# Side-chain replacements in a nanobody against a YARHG domain-containing protein

The target was a YARHG domain-containing protein from Hymenobacter.

Target sequence: MSSSVDKGQLEVGARTGKLADYYEGNYSQASYKVLKPAELTRYTQEKLTLMRNEVFARYGYTFSKNEKLRLYFTKKEWYQAEKVSLDLVLTPIEKKNLLTIQSGEAQATLAK

Starting nanobody, numbered sequentially along the chain: EVQLVESGGGLVQAGGSLRLSCVASGIKYKDSQMAWYRQPPGNERDWVATILEDLTDYADSVKGRFTVSRDNAKNTLYLQMNSLEPEDTATYYCWDLTDDIWGQGTLVTVSS

Predicted complex (target, then binder):
Amino acid sequence: MSSSVDKGQLEVGARTGKLADYYEGNYSQASYKVLKPAELTRYTQEKLTLMRNEVFARYGYTFSKNEKLRLYFTKKEWYQAEKVSLDLVLTPIEKKNLLTIQSGEAQATLAK
Amino acid sequence: EVQLVESGGGLVQAGGSLRLSCVASGIKYKDSQMAWYRQPPGNERDWVATILEDLTDYADSVKGRFTVSRDNAKNTLYLQMNSLEPEDTATYYCWDLTDDIWGQGTLVTVSS
Repeated sequence: MSSSVDKGQLEVGARTGKLADYYEGNYSQASYKVLKPAELTRYTQEKLTLMRNEVFARYGYTFSKNEKLRLYFTKKEWYQAEKVSLDLVLTPIEKKNLLTIQSGEAQATLAK
Repeated sequence: EVQLVESGGGLVQAGGSLRLSCVASGIKYKDSQMAWYRQPPGNERDWVATILEDLTDYADSVKGRFTVSRDNAKNTLYLQMNSLEPEDTATYYCWDLTDDIWGQGTLVTVSS
């Protein structure tokens, strides 16, 4: 099956006029935009955790070892769990963002 | 059943080096975002380092001194700690952020 985020995926989104239309969920920017740490300070630790895991959920990650996330994502109309463990083909943007989001999660606990 | 087991902690003199290991059973590290955290005596857990595939990130306090890495064939996460300082004294934990699983910790004591 074709990769979810390569071979000019951004060009296809440009044809529809909205990059967000290619990425499901509440935090689609994590897949198409390089996030800056300052942009993340407005989110709670819980929301950052959901934002980070939503990237995996868009690839169909099952969260079989994390019941809270599994239940959260199975309620989403767009979520389709893959029964077979897949090699994630994370884009450079997604990989960088996953690290940035986790750093923001760590800093969110310190803001108290 | 999934378990993360840290090892390699101990007593070391300031300026010394130590390598921590975190061995996983029941999961595959290659697809997970993994981190090291530490808990100094009487304090909360602090983020140390994160790895996702070939990308890493570090807390400012350990940059240049600590290196996170992994060996996917051995399902093992490593933390190489150099130029240790008494302030690095803590219980070190590995965390599988993708599956939200923590190890039990390994104590590192850095004496002056």

All structures and binding effects described here, however plausible, were computed and not measured.

## Design 1: p.Leu52Phe

Leu52, in the binder's CDR2, rested against target Leu90, Lys95 and Leu98. With phenylalanine there, the design ranked worse than its parent, the starting nanobody. The ring kept the same partners, and binder Glu53 gained contact with target Asp87. The contacts did not explain the decline, though a flat ring may have fitted less well than leucine.

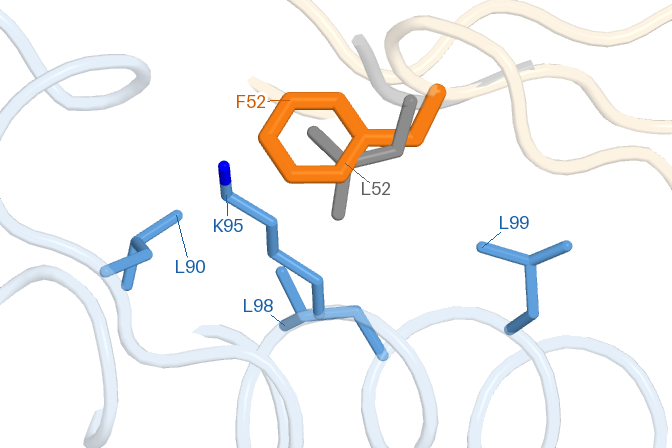
p.Leu52Phe beside target Leu90, Lys95, Leu98 and Leu99, with the old side chain gray, the new one orange and target residues blue. Only one of the repeated predictions is pictured each time, with dashes for its possible hydrogen bonds; the text goes by what most predictions agree on, which may be fewer bonds.

## Design 2: p.Gly26Asp/p.Leu55Arg

Gly26 in CDR1 had no stable contact with the target, whereas Leu55 in CDR2 lay against Lys95 and Leu99 of a target helix. The predicted effect was strongly negative, and the binder could not be placed reliably. Arginine may have been repelled by target Lys95, but the two replacements were not separated.

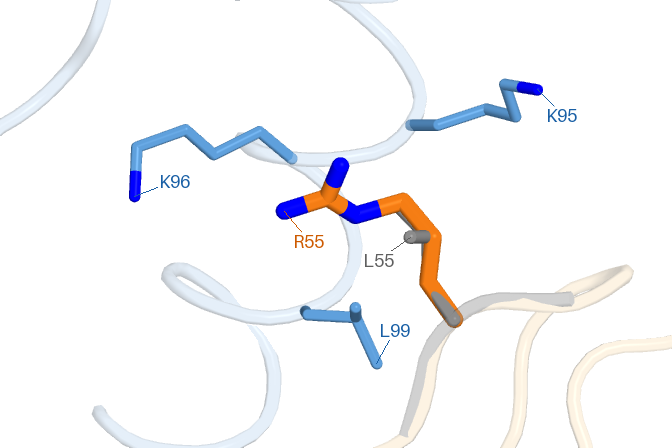
p.Leu55Arg, laid onto the parent's pose, near target Lys95, Lys96 and Leu99.

## Design 3: p.Thr98Arg

In CDR3, binder Thr98 touched Tyr61 in a target loop. Arginine left the ranking essentially unchanged, and the parent was retained. The longer side chain also reached target Phe56; the cost of bringing a charge among aromatic rings may have offset that gain.

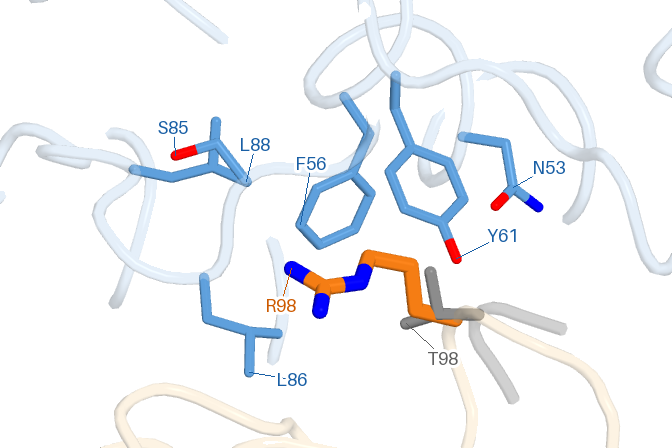
p.Thr98Arg with target Asn53, Phe56, Tyr61, Ser85, Leu86 and Leu88.

## Design 4: p.Leu55Ile

Binder Leu55, which spanned target Lys95 and Leu99, was exchanged for its isomer. This design ranked worse. Isoleucine kept Leu99 but lost Lys95, suggesting that branching closer to the backbone gave the wrong shape despite similar hydrophobicity.

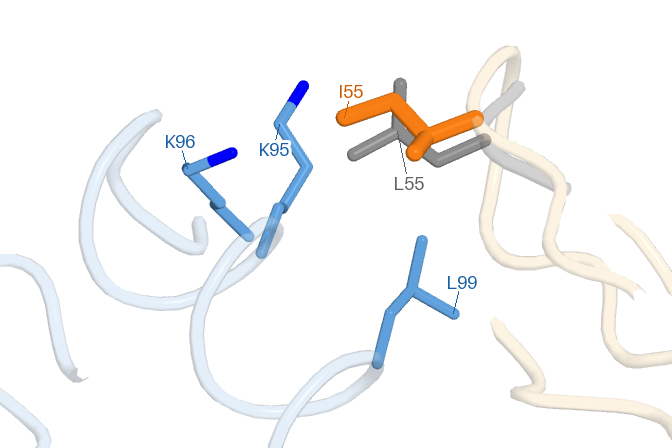
p.Leu55Ile near target Lys95, Lys96 and Leu99.

## Design 5: p.Gln33Glu

Gln33 in CDR1 lay against target Leu98 and hydrogen-bonded to its backbone. The predicted effect of glutamate was negative, and the binding geometry became uncertain. Glutamate lacks the amide hydrogen-bond donor of glutamine and would probably have put a poorly compensated charge on a nonpolar surface.

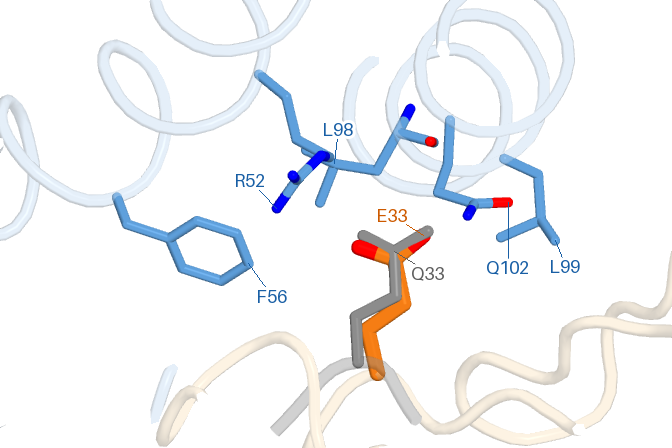
p.Gln33Glu with target Arg52, Phe56, Leu98, Leu99 and Gln102.

## Design 6: p.Leu52His/p.Thr98Ala

These replacements altered the binder's contact with target Leu90, Lys95 and Leu98 at position 52, and with target Tyr61 at position 98. The design ranked far worse and yielded no dependable model of the complex. Histidine is more polar than leucine and alanine is smaller than threonine, so either could have weakened the packing.

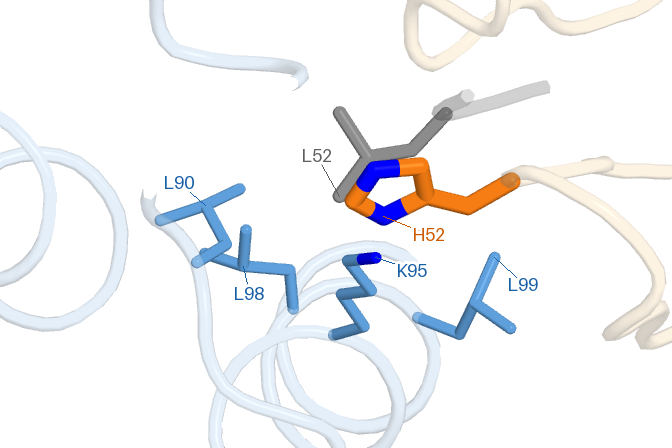
p.Leu52His near target Leu90, Lys95, Leu98 and Leu99.

## Design 7: p.Leu55Gln/p.Leu97Met

Binder Leu55 covered target Lys95 and Leu99. Leu97, in CDR3, lay against target Arg52 and Gln102, and its backbone hydrogen-bonded to Arg52. Replacing both had a large negative predicted effect and left the binder's placement unresolved. Added polarity at 55, greater flexibility at 97, or both may have been responsible.

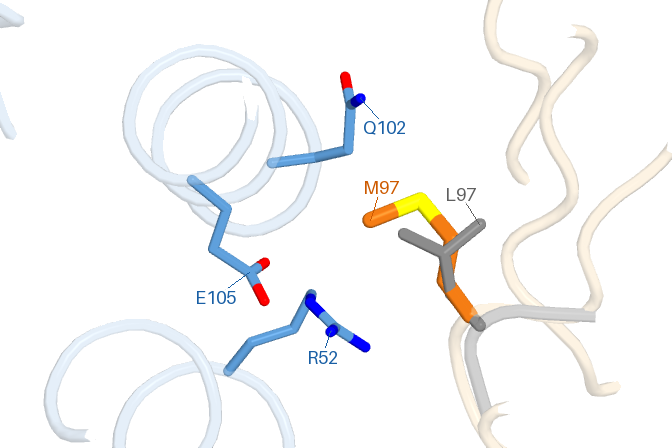
p.Leu97Met with target Arg52, Gln102 and Glu105.

## Design 8: p.Asp31Glu/p.Leu55Asp

Asp31 in CDR1 sat near the similarly charged target Asp87, while binder Leu55 met target Lys95 and Leu99. The pair ranked far worse, with no reliable binding geometry. Glutamate preserved the like charge at 31. Aspartate at 55 might have attracted Lys95, but it removed the hydrocarbon facing Leu99, a plausible though unisolated cause.

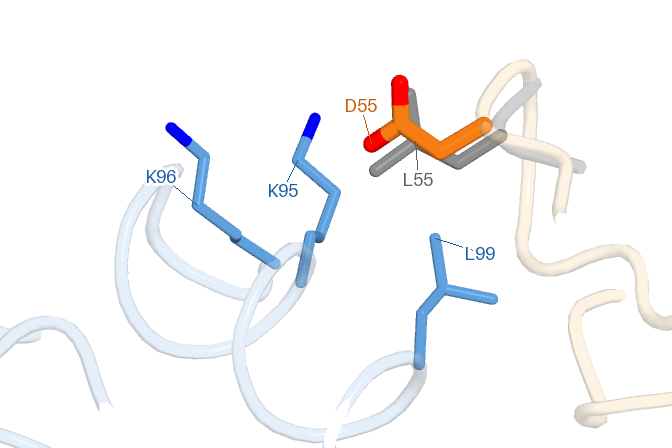
p.Leu55Asp near target Lys95, Lys96 and Leu99.

## Design 9: p.Gln33Val/p.Glu53Lys

Binder Gln33 hydrogen-bonded to the backbone of target Leu98, and Glu53 in CDR2 formed a salt bridge with target Lys95. The predicted effect was sharply negative, and the model did not settle on a trustworthy arrangement. Valine could not supply the side-chain hydrogen bond, and lysine would likely have turned attraction into repulsion; their shares were unknown.

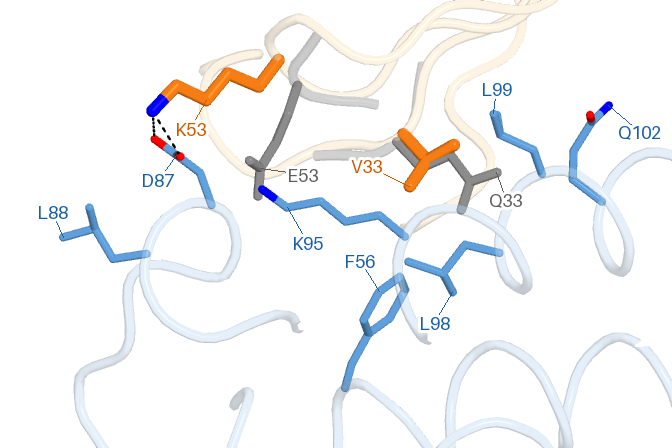
p.Gln33Val/p.Glu53Lys with target Phe56, Asp87, Leu88, Lys95, Leu98, Leu99 and Gln102.

## Design 10: p.Thr50Met/p.Thr56Arg

In CDR2, Thr50 touched target Leu99 and Gln102 and hydrogen-bonded to the latter; Thr56 only grazed Leu99. This design ranked far worse, and its position on the target was uncertain. Methionine removed a hydroxyl group, and either larger side chain may have crowded the target helix.

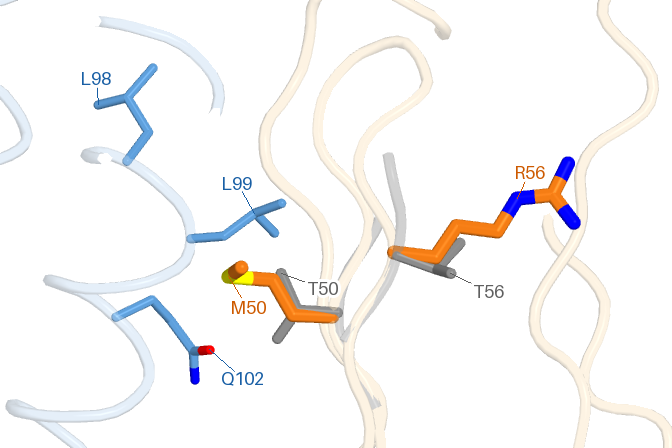
p.Thr50Met/p.Thr56Arg, laid onto the parent's pose, near target Leu98, Leu99 and Gln102.

## Design 11: p.Thr98Leu

Binder Thr98, whose partner was target Tyr61, was replaced by leucine. The predicted effect was positive, and this design became the parent. Leucine contacted both Phe56 and Tyr61 of the target. Arginine had reached the same rings without benefit, so the advantage probably came from covering them with an uncharged, nonpolar side chain.

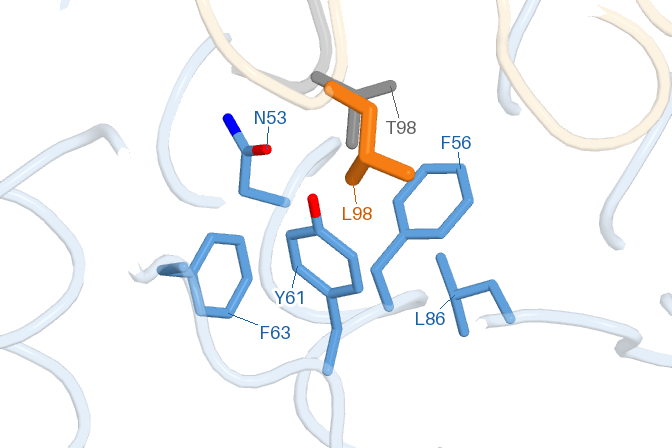
p.Thr98Leu with target Asn53, Phe56, Tyr61, Phe63 and Leu86.

## Design 12: p.Glu53Asp

Binder Glu53 lay against target Lys95 and formed a salt bridge with it. Shortening it to aspartate had a neutral predicted effect, so the replacement was not kept. Both interactions survived, and binder Tyr29 gained contact with target Tyr61. Either acid apparently served, perhaps because lysine is flexible.

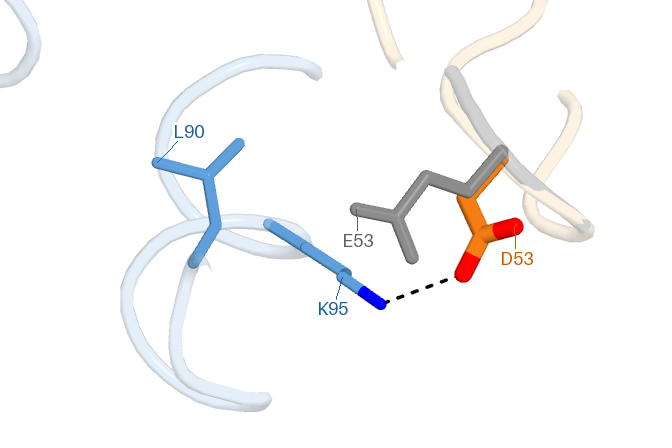
p.Glu53Asp near target Leu90 and Lys95.

## Design 13: p.Leu98Lys

The parent's Leu98 covered target Phe56 and Tyr61. With lysine in its place, the design ranked far worse, although both rings were still contacted. Partly burying a charge probably carried a cost. Arginine had merely matched threonine, perhaps because its flat charged group suited the rings better than lysine's did.

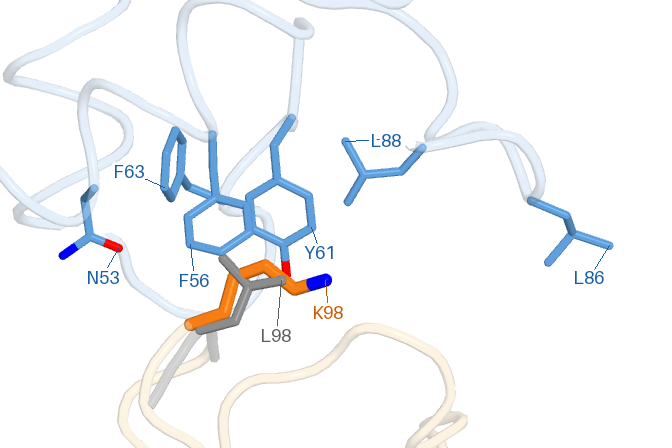
p.Leu98Lys with target Asn53, Phe56, Tyr61, Phe63, Leu86 and Leu88.

## Design 14: p.Leu97Lys

Binder Leu97 touched target Arg52 and Gln102, with a backbone hydrogen bond to Arg52. Lysine had a strongly negative predicted effect, and no reliable complex emerged. A positive charge beside Arg52, together with the loss of leucine's nonpolar bulk, was a likely cause.

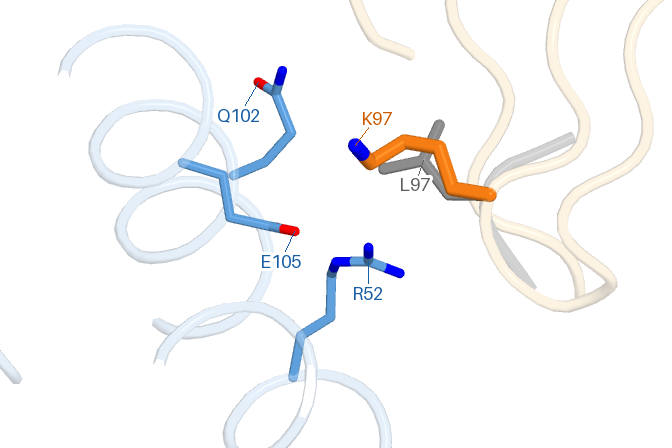
p.Leu97Lys near target Arg52, Gln102 and Glu105.

## Design 15: p.Lys30Pro/p.Asp57Asn

Lys30 in CDR1 brushed target Asp87, and Asp57 in CDR2 brushed target Ser103. The design ranked better and became the parent, carrying p.Thr98Leu with it. Pro30 made no lasting target contact, while Asn57 lightly touched target Leu99 and Ser103. These marginal contacts did not explain the gain. Proline may have stiffened CDR1, or removing the charge at 57 may have helped, but neither was tested alone.

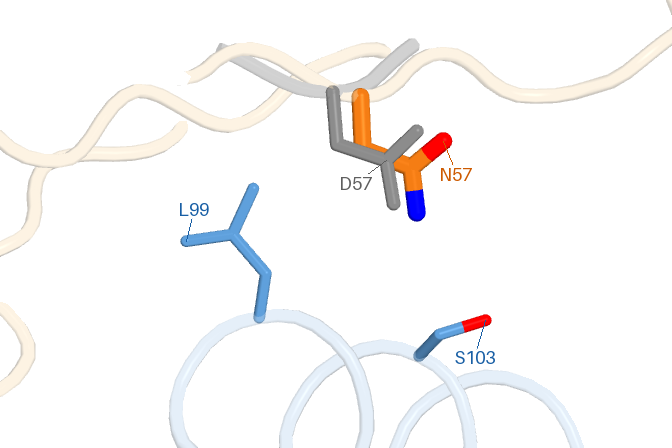
p.Asp57Asn near target Leu99 and Ser103.

## Design 16: p.Thr56Lys/p.Leu97Gln

Binder Thr56 skimmed target Leu99, and binder Leu97 met target Arg52 and Gln102. The predicted effect was large and negative. Lys56 remained peripheral. Gln97 kept both neighbors but lost the backbone hydrogen bond to Arg52, and a new bond from binder Asn57 to target Ser103 did not compensate. Position 97 was the likelier cause, given design 14, although Lys56 could have contributed.

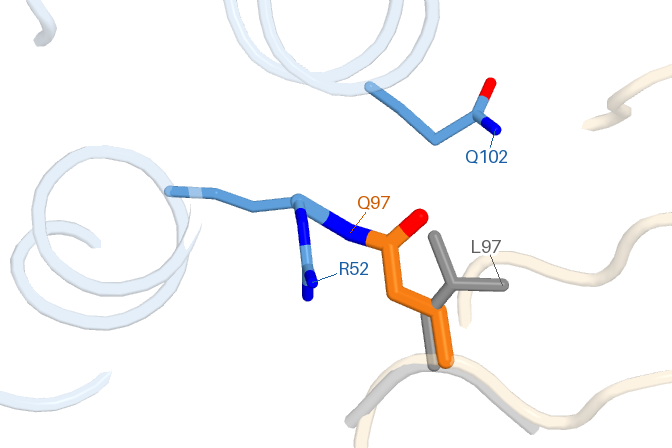
p.Leu97Gln with target Arg52 and Gln102.

## Design 17: p.Gln33Phe

Binder Gln33 touched target Leu98 and hydrogen-bonded to its backbone. Phenylalanine ranked about level with the parent and was not carried forward. It gave up the bond but contacted target Phe56, Leu98 and Gln102. Binder Tyr29 gained target Leu86, while binder Val2 and Leu52 lost target Lys65 and Leu99, respectively. Broader nonpolar contact seemingly balanced the losses, which glutamate could not have offered.

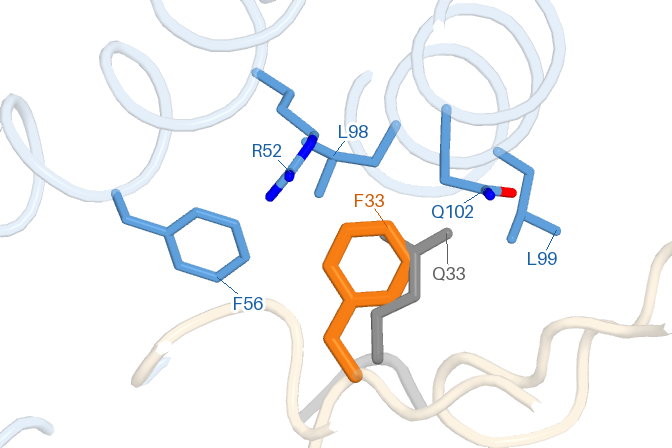
p.Gln33Phe with target Arg52, Phe56, Leu98, Leu99 and Gln102.

## Design 18: p.Leu52Val/p.Glu53Ser

In this parent, Leu52 touched target Leu90, Lys95, Leu98 and Leu99, and Glu53 paired with target Lys95. The design ranked worse. Valine no longer reached Leu90, and serine replaced the salt bridge with a hydrogen bond, although binder Asp54 gained a salt bridge to Lys95. Either the shorter hydrophobic side chain or the missing acid could have accounted for the decline.

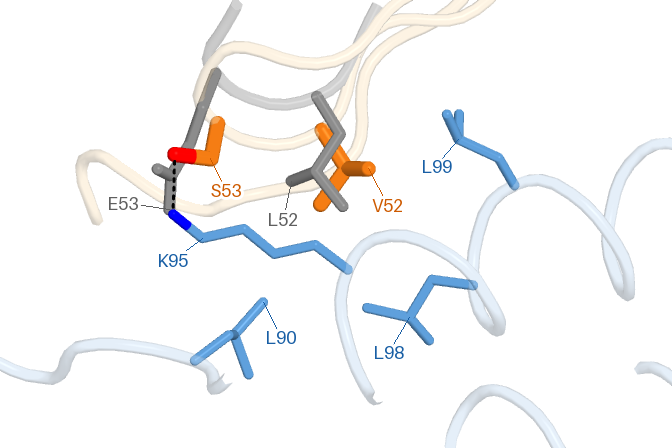
p.Leu52Val/p.Glu53Ser near target Leu90, Lys95, Leu98 and Leu99.

## Design 19: p.Tyr29Arg/p.Leu52Val

Tyr29 in CDR1 rested on target Leu88, while binder Leu52 met target Leu90, Lys95, Leu98 and Leu99. The predicted effect was negative. Arg29 only grazed target Tyr61, Leu86 and Leu88, and Val52 again missed Leu90. Binder Asn57 gained firmer contact with target Leu99, but binder Val2 and Gln33 lost their packing against target Lys65 and Leu98. The recurring loss of Leu90 cast suspicion on valine without isolating it.

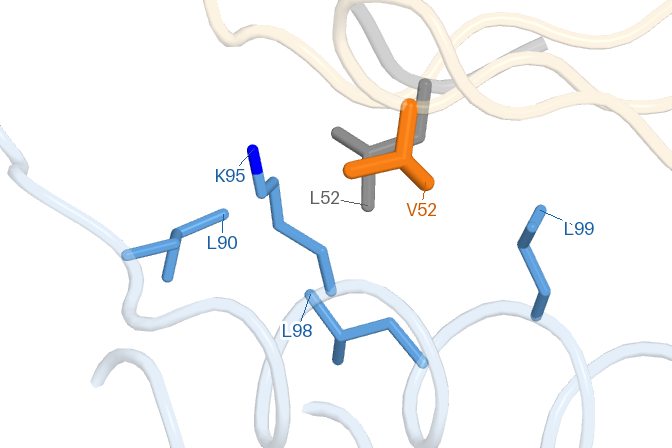
p.Leu52Val with target Leu90, Lys95, Leu98 and Leu99.

## The final design: p.Lys30Pro/p.Asp57Asn/p.Thr98Leu

Design 15 was the best overall. It ranked far better than the starting nanobody, and its interface was predicted with moderate confidence.

Final sequence: EVQLVESGGGLVQAGGSLRLSCVASGIKYPDSQMAWYRQPPGNERDWVATILEDLTNYADSVKGRFTVSRDNAKNTLYLQMNSLEPEDTATYYCWDLLDDIWGQGTLVTVSS

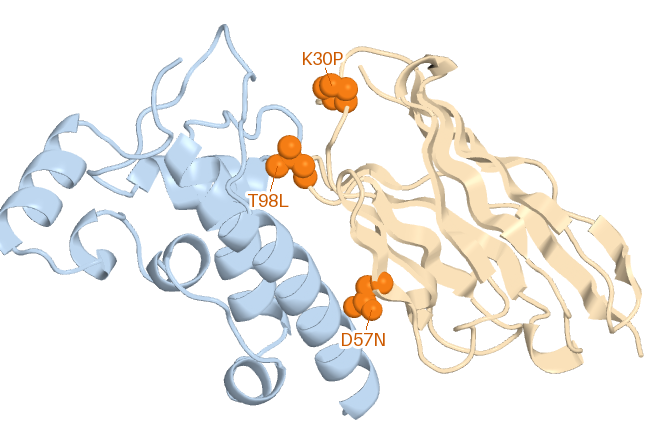
The final complex, with the target pale blue, the binder pale orange and side chains that differ from the start as orange spheres.

## What the predictions favored for this target

The predictions favored nonpolar side chains of the right shape. Binder Leu52 and Leu55 covered the target surface around Lys95 and Leu99, with Leu52 extending to Leu90 and Leu98. In CDR3, Leu97 met target Arg52 and Gln102, and binder Leu98 covered target Phe56 and Tyr61, the only gain traced to a single replacement.

Polar contacts accompanied this packing. Target Lys95 accepted either acid at binder position 53, and the backbone of target Leu98 was served by Gln33, for which phenylalanine was a comparable alternative. Binder Tyr37 and Asp99 hydrogen-bonded to target Gln102 and Tyr61, and framework Trp47 lay against Gln102 and Ala106, but these positions were never varied. Pro30 and Asn57 were favored as a pair.

The predictions argued against lysine at binder position 97 or 98, glutamate at 33, phenylalanine at 52 and isoleucine at 55. On the weaker evidence of paired replacements, they also discouraged smaller or polar residues at 52, polar or charged residues at 55, charge reversal at 53, and larger side chains at 50 and 56.